The target is a predicted transcriptional regulator from Actinomycetota, or possibly one domain of it: MFGLGELEGAVMHVLWHAEKPAKVRDVLPLLGPRRKLAYTTVMTVLDNLHRKGWVSREREGRAYYYRPAFSREEAAARALREALDASGNPQGALMHFFDSASEQEADLLRTALTRKTDRP

The starting design is an 87-residue minibinder: GRRARREARRALARALRDPDEDAVQDAQVSSDALTVDEKRTIARRLRRSARRDLRNPDGLSPAEKKRLDVKRFLVRRLSRQIRAAEQ

In silico complex, binder last:
């Protein structure tokens, strides 16, 4: 997901759905019981995500609290730009996407283009 | 300062004695206060201790397995901090 490993993606999913910054012990149970993860594993993943710029953290008392550095939508937009840049032919890639777009996707694109004329 | 470094050493000792999540997280946060030399010394000691445990992993109690997990986590973190300070 977005160039992240499977566990990194799972942790980001938890953080994006959290209503407030989260400690390791808040994240661990939400990663699912079948994983059987040690909390030190989750601590390592959060450290890696922080180093990669995917989360910010603040020290409060004796713990770090983590939050996403950017929204899931922002991450998706970055992944789309990376795919276009890597394609070697971004115009062609976009035309293929538009040719295969569903009615729902076409409606979203129309809405997005209308809004773009109002931006600073 | 000296007080922050003493508190960091106590936090690491607590996490290794009783490795609950709060103690390990306190050790993680507190380790930032250690000097590079202290980090090297502690990392070396923990690395040796972890190697000793790994000679007979099936003989470890559940508590010893949790402590091994914490030793390995702390070694990784201190090693990264040492490398960062050298650059």
């Amino acid at each position: 997901m977005f160039g992240l490993g499977e566990l990194e993606g799972a942790v980001m999913h938890v953080l994006w759905h959290a209503e407030k910054p989260a400690k390791v012990r808040d994240v661990l149970p939400l990663l699912g019981p079948r994983r059987k993860l040690a909390y030190t594993t989750v601590m390592t993943v959060l450290d890696n995500l922080h180093r990669k710029g995917w989360v910010s953290r603040e020290r409060e008392g004796r713990a770090y609290y983590y939050r996403p550095a950017f929204s899931r939508e922002e991450a998706a937009a970055r992944a789309l730009r990376e795919a276009l840049d890597a394609s070697g032919n971004p115009q062609g890639a976009l035309m293929h996407f538009f040719d295969s777009a569903s009615e729902q996707e076409a409606d979203l694109l129309r809405t997005a283009l209308t809004r773009k004329t109002d931006r600073p | 300062g000296r007080r922050a470094r003493r508190e960091a050493r106590r936090a690491l000792a607590r996490a290794l004695r009783d490795p609950d999540e709060d103690a390990v997280q306190d050790a993680q946060v507190s380790s930032d206060a250690l000097t590079v030399d202290e980090k090297r010394t502690i990392a070396r000691r923990l690395r040796r201790s972890a190697r000793r445990d790994l000679r007979n992993p099936d003989g470890l109690s559940p508590a010893e397995k949790k402590r091994l997990d914490v030793k390995r986590f702390l070694v990784r973190r201190l090693s990264r901090q040492i490398r960062a300070a050298e650059q």

The site has a helical part, including the target's R25, Y39, T40, M43, T44 and D47, and a strand-and-loop part, including its R57, R59, R62, A63, Y64 and Y66. The binder's second helix reaches across both parts, while its fourth helix lies against the target's stretch from T40 to D47. Nothing here is measured: all structures and outcomes are computed predictions.

What does F73->A, in the fourth helix, do to the starting design? It makes binding far less likely, by the model. The binder's phenylalanine rests on the target's T40, M43 and T44, and with alanine no reliable complex is predicted. A methyl group probably cannot cover the surface that the ring occupies. The starting design remains the current lead.

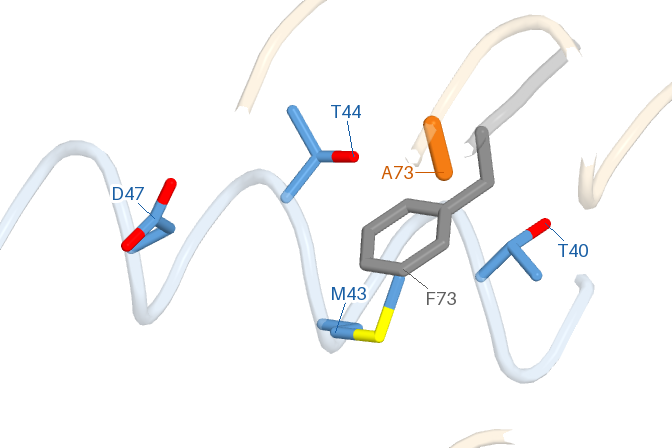
F73->A, with the old side chain in gray, the new one in orange, and the target's T40, M43, T44 and D47 in blue. Here and below, any dashes link polar atoms that lie close in one sampled model; the discussion ignores those that don't recur across predictions.

How does E21->D, in the second helix, fare? The model finds this design less likely to bind, so it is dropped. The binder's E21 lies against the target's R25 and Y39, whereas the aspartate variant cannot be placed with confidence. Both residues are acidic, which suggests that glutamate's extra methylene matters.

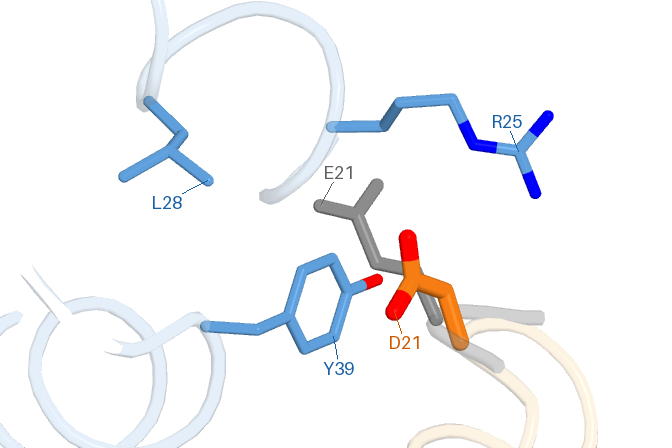
E21->D beside the target's R25, L28 and Y39.

What about D20->V in a loop, together with R80->A in the fourth helix? Predicted binding is much less likely, and neither is kept. The binder's D20 only grazes the target's Y39, while its R80 forms a salt bridge with the target's D47. The variant has no dependable placement. Losing the bridge could contribute, but the two substitutions cannot be separated here.

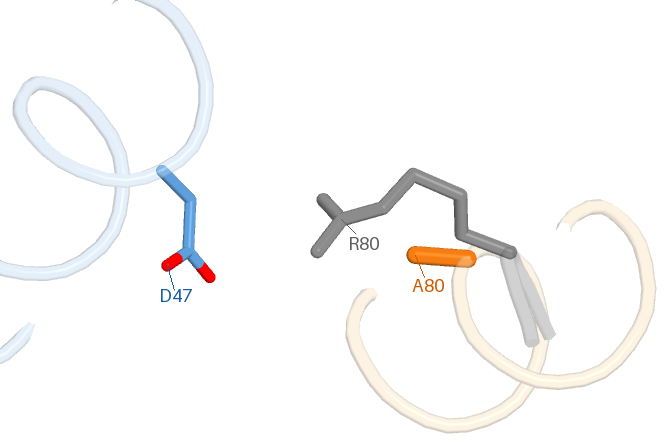
R80->A near the target's D47, with the variant laid onto the earlier design's pose.

What happens with D20->M alone? By the model, the design is far less likely to bind than the current lead, and it settles into no convincing complex. The aspartate's faint contact with the target's Y39 does not explain so large an effect. Its charge or its influence on the binder's loop may matter, which would also fit the valine result.

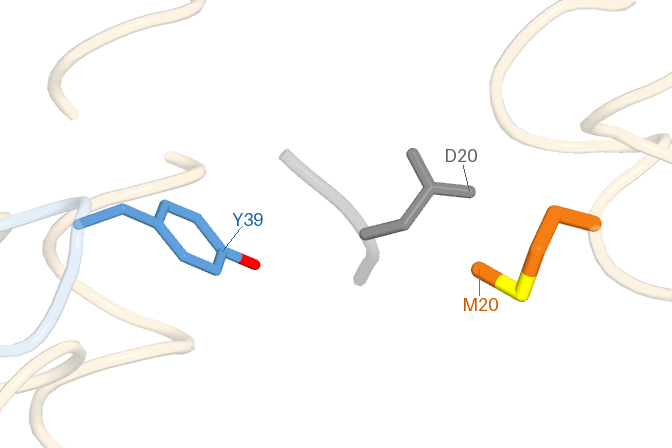
D20->M near the target's Y39, with the variant superimposed on the earlier design's pose.

How does the second helix take V29->D? Binding becomes less likely in the prediction, so valine stays. It nestles against the target's R59, A63 and Y64, and its replacement leaves the binder's position uncertain. An acid might seem suited to a nearby arginine, but this spot appears to favor nonpolar packing, where partly burying a charge would be costly.

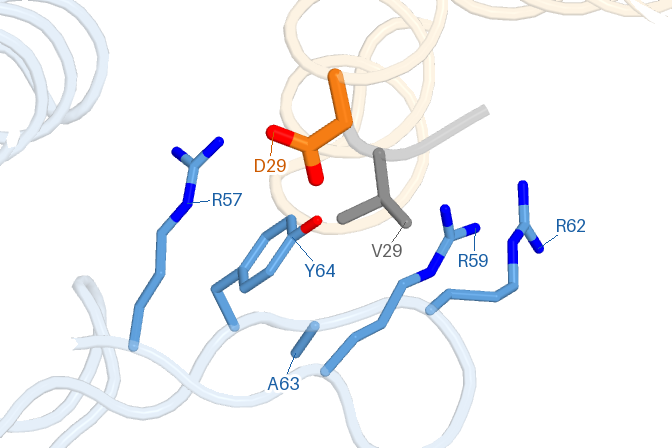
V29->D among the target's R57, R59, R62, A63 and Y64.

What follows from V70->I, in the fourth helix? The design is far more likely to bind, by the model, and becomes the current lead. Valine and isoleucine both merely brush the target's Y39 and T40, so direct contacts do not explain the gain. The binder does shift: its D22 now leans on the target's R62, where its D26 loses packing, and its Q25 leaves the target's A63 to lie against Y64 and hydrogen bond to Y66. The binder's Q28 loses contact with the target's Y64. The extra carbon may act indirectly, by changing how the helices sit.

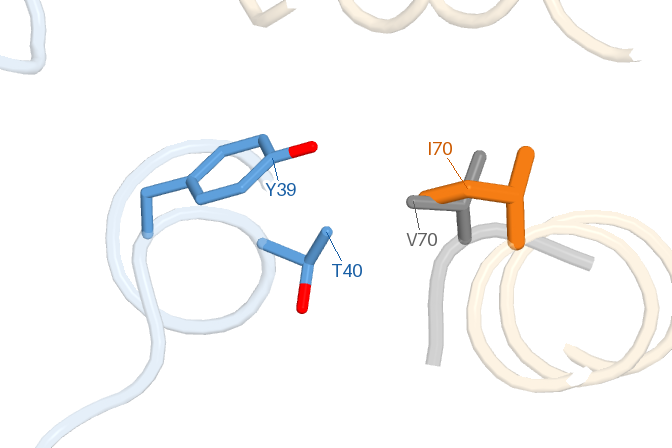
V70->I beside the target's Y39 and T40.

With I70 carried forward, what does V29->K do? The model makes this design far less likely to bind. In the current lead, the valine sits against the target's R57 and Y64; with lysine, no trustworthy arrangement emerges. Repulsion from that arginine may contribute, but since aspartate also does poorly, the simpler inference is that this position disfavors either charge.

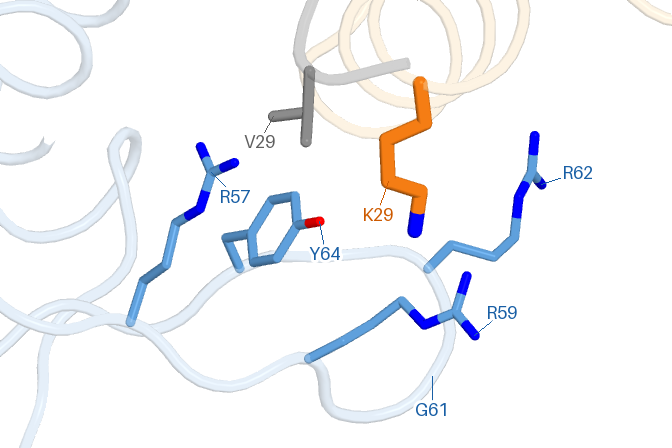
V29->K among the target's R57, R59, R62 and Y64.

How does F73->V compare with the current lead? It is predicted to be less likely to bind. Valine keeps the ring's contact with the target's T40, but the binder moves: its Q25 trades the target's M43 and Y64 for A63, and its D26 replaces its D22 against the target's R62. Taken with the alanine result, this suggests that a small nonpolar side chain is not enough here.

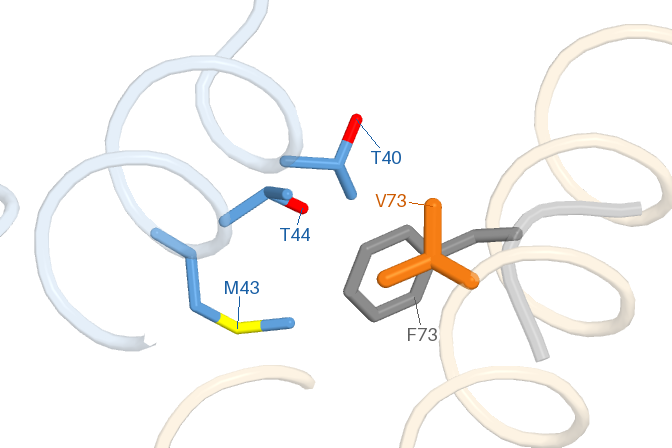
F73->V facing the target's T40, M43 and T44.

What if neighboring acids in the second helix trade places, as E21->D and D22->E? The modelled chance of binding falls sharply. In the current lead, both form salt bridges with the target's R25; the binder's E21 also touches the target's Y39, and its D22 the target's R62 and A63. The swapped design finds no clear docking position. Net charge is unchanged, so the placement of the carboxylates probably matters.

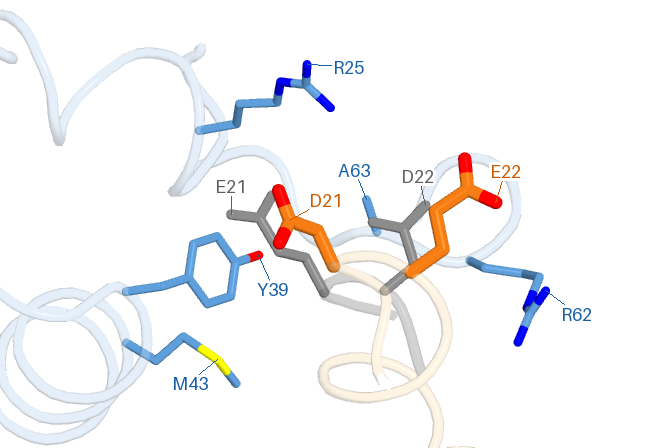
E21->D and D22->E with the target's R25, Y39, R62 and A63.

What is the effect of R77->M, in the fourth helix? This design is less likely to bind, according to the model. The arginine forms a salt bridge with the target's D47, while methionine makes no lasting contact. The binder also shifts, and its Q25 loses its hold on the target's Y64 and Y66. The cost could come from the missing bridge or from methionine itself.

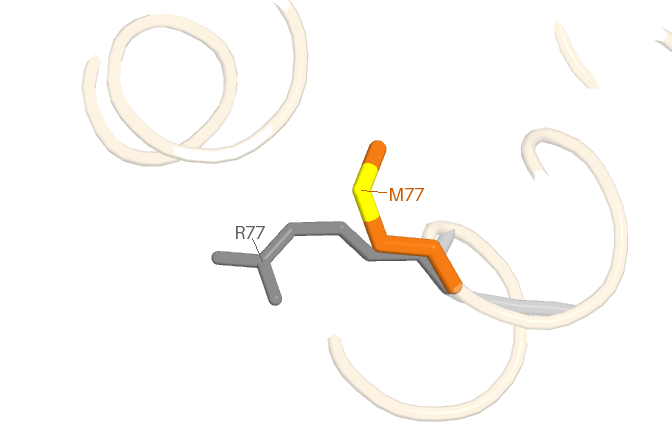
R77->M, with the old binder laid onto the new pose and no target residue near enough to draw.

What does E21->D do alone, now that the binder carries I70? The prediction is that binding is far less likely. Aspartate retains both the salt bridge to the target's R25 and the packing against its Y39, so the contacts do not account for the drop. Still, glutamate is preferred in both backgrounds, perhaps because it reaches those partners with less strain.

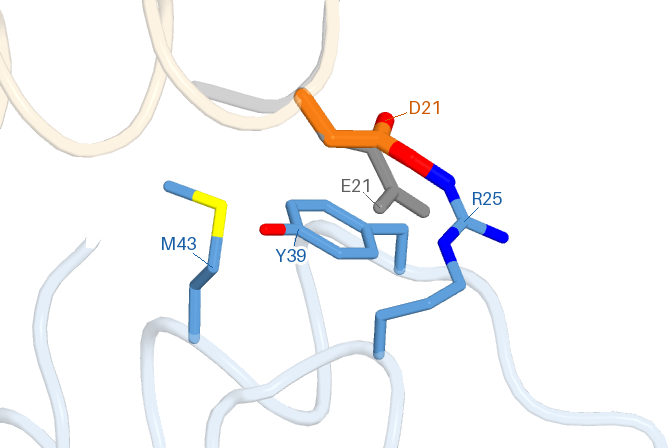
E21->D alongside the target's R25, Y39 and M43.

How do K66->A and R77->K, both in the fourth helix, fare together? They leave the design much less likely to bind, by the model. Alanine gives up a glancing contact with the target's Y39. The new lysine lacks arginine's bridge to the target's D47 and sits near the target's R57, a like charge, in a shifted complex. That repulsion is a plausible cost, though either substitution could be responsible.

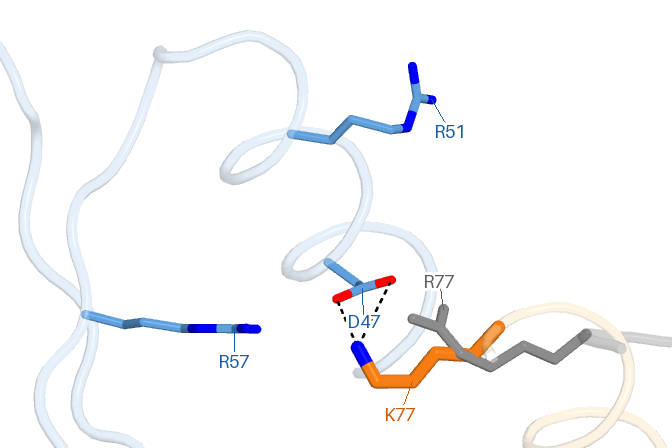
R77->K near the target's D47, R51 and R57.

What comes of pairing Q28->W in the second helix with F73->H in the fourth? The model judges binding far less likely. The binder's Q28 hydrogen bonds to the backbone of the target's M43 and lies against M43 and D47; tryptophan keeps only the packing on M43. Histidine stays on the target's T40 and adds a hydrogen bond to it. Losing glutamine's polar anchor or making the ring more polar could each hurt.

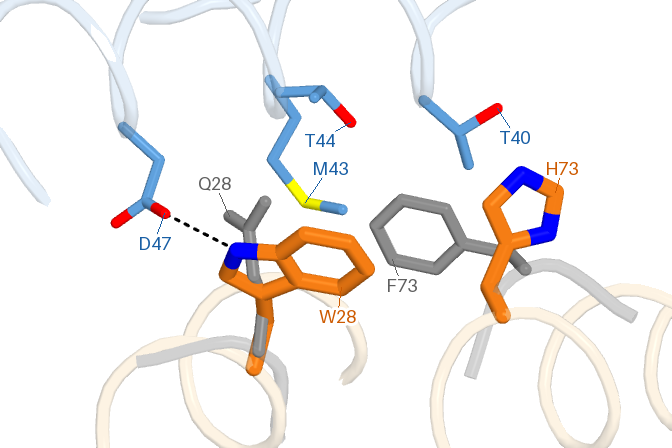
Q28->W and F73->H with the target's T40, M43, T44 and D47.

How does Q25->I, in the second helix, turn out? Binding is computed to be far less likely. The glutamine fits against the target's M43 and Y64 and hydrogen bonds to its Y66, while the isoleucine design yields no well-defined complex. Isoleucine is branched close to the backbone and has no polar group, so either shape or lost hydrogen bonding may be at fault.

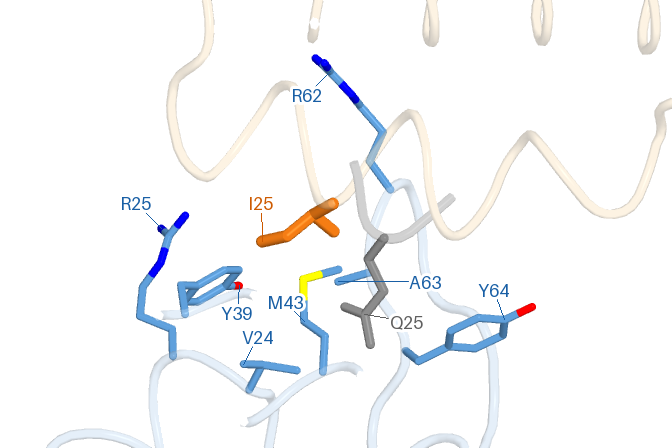
Q25->I among the target's Y39, M43, A63 and Y64.

What does F73->Y change? By the model, the design is about as likely to bind as the current lead, which keeps phenylalanine. Tyrosine extends the packing from the target's T40 to M43 and T44 and hydrogen bonds to its D47. Meanwhile the binder shifts, and its Q25 comes away from the target's M43 and Y64. Gains and losses may cancel, and either large aromatic ring seems acceptable.

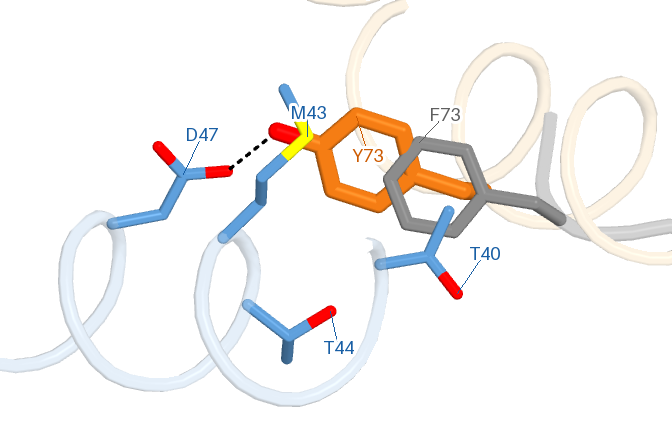
F73->Y facing the target's T40, M43, T44 and D47.

And what of R77->A? The predicted likelihood of binding is essentially unchanged, and arginine is retained. Alanine loses the salt bridge to the target's D47 and has no steady partner, while a shift brings the binder's D26 onto the target's R62. The bridge therefore looks dispensable, and its loss alone cannot explain the methionine result. The contacts leave that difference unresolved.

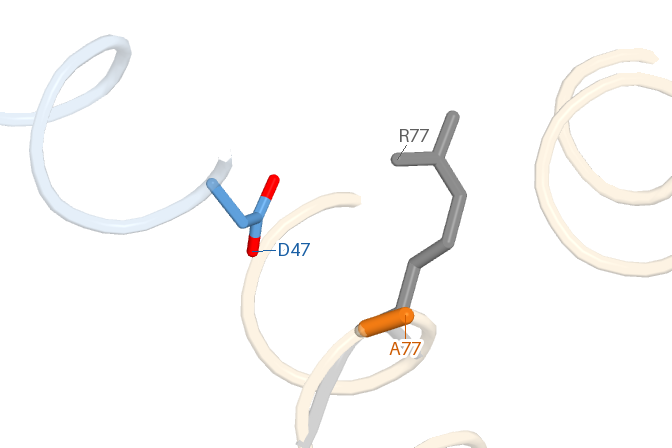
R77->A near the target's D47, with the old binder superimposed on the new pose.

How does the second helix respond to D22->Q with V29->W? The design is far less likely to bind in the model. Glutamine hydrogen bonds to the backbone of the target's R62 but forfeits aspartate's salt bridge to the target's R25. Tryptophan spreads over the target's R57, E58, Y64 and Y66 and hydrogen bonds to Y66, while the binder's Q25 loses its own bond to that tyrosine. The missing charge or the added bulk may outweigh the broader contact.

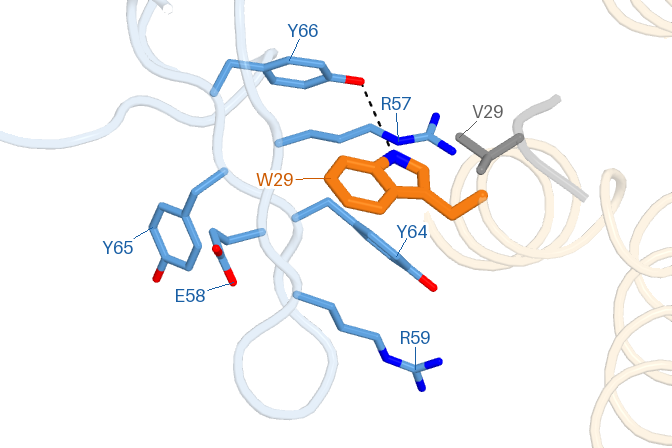
V29->W among the target's R57, E58, Y64 and Y66.

What results from Q28->R? Modelled binding becomes much less likely. Glutamine fits against the target's M43 and D47, but the arginine design cannot be reliably positioned, despite the prospect of pairing with that acid. The space may be too tight for a larger side chain, which would also fit the design with tryptophan here.

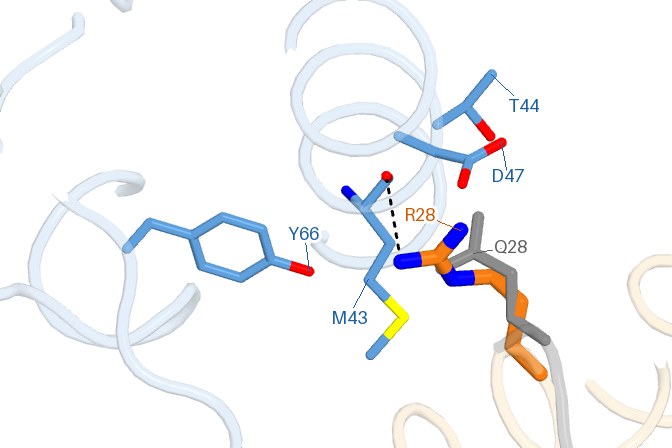
Q28->R beside the target's M43, T44, D47 and Y66.

What happens when the binder's second helix takes V24->I and Q25->D? This design is more likely to bind, by the model, and becomes the current lead. Isoleucine keeps valine's contacts with the target's Y39 and M43 and also reaches its T40. Aspartate leaves glutamine's partners to hydrogen bond to the target's Y39 and rest against Y39 and A63. As the binder shifts, its D26 gives up the target's R59 and Y64 for R62, gaining a salt bridge, packing and a hydrogen bond between backbones. Fuller packing and another acid near an arginine-rich surface could both help, but neither substitution is tested alone.

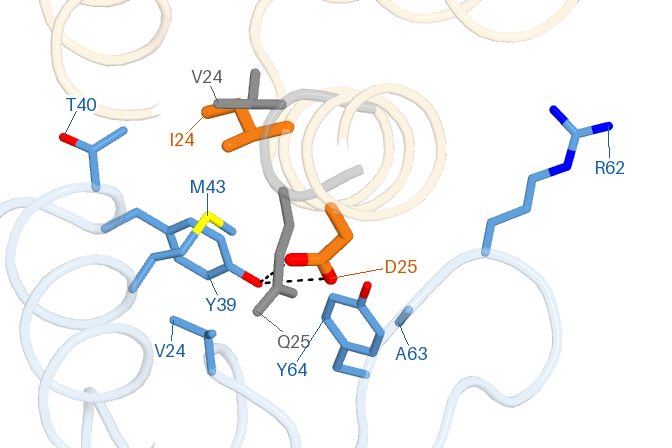
V24->I and Q25->D with the target's Y39, T40, M43, R62 and A63.

The best design overall carries V24->I, Q25->D and V70->I, and the model finds it far more likely to bind than the starting design, with a confidently predicted interface. Its sequence is: GRRARREARRALARALRDPDEDAIDDAQVSSDALTVDEKRTIARRLRRSARRDLRNPDGLSPAEKKRLDIKRFLVRRLSRQIRAAEQ

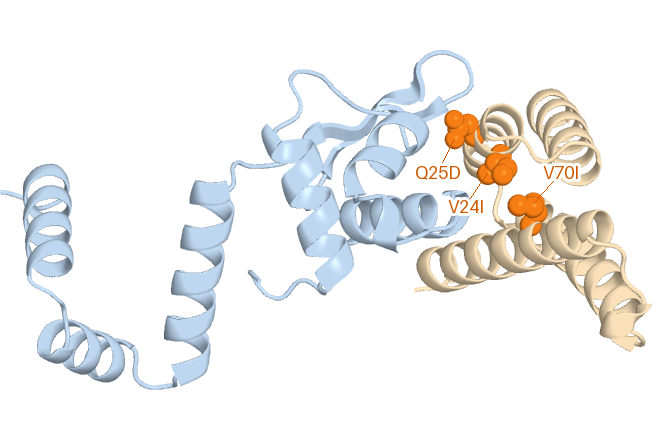
The final complex, with the target in pale blue, the binder in pale orange, and side chains that differ from the start as orange spheres.

For this target, the predictions favor an acidic second helix with well-fitted nonpolar side chains. The binder's E21 and D22 pair with the target's R25, its D26 with the target's R62, and its D32 with the target's R57. Among these acids, the binder's I24 and Q28 cover the target's M43, its polar D25 hydrogen bonds to the target's Y39, and its compact V29 rests on the target's A63 and Y64. In the fourth helix, they favor isoleucine at 70 and phenylalanine or tyrosine at 73, over the target's T40 and M43. Binder position 77 accepts arginine or alanine more readily than methionine.

In the binder, the predictions argue against shortening E21, putting a charge at 29, shrinking the ring at 73 to a small aliphatic group, enlarging Q28, or placing isoleucine at 25. They also favor keeping the loop's D20, which, like I70, appears to matter far more than its slight contact with the target would suggest.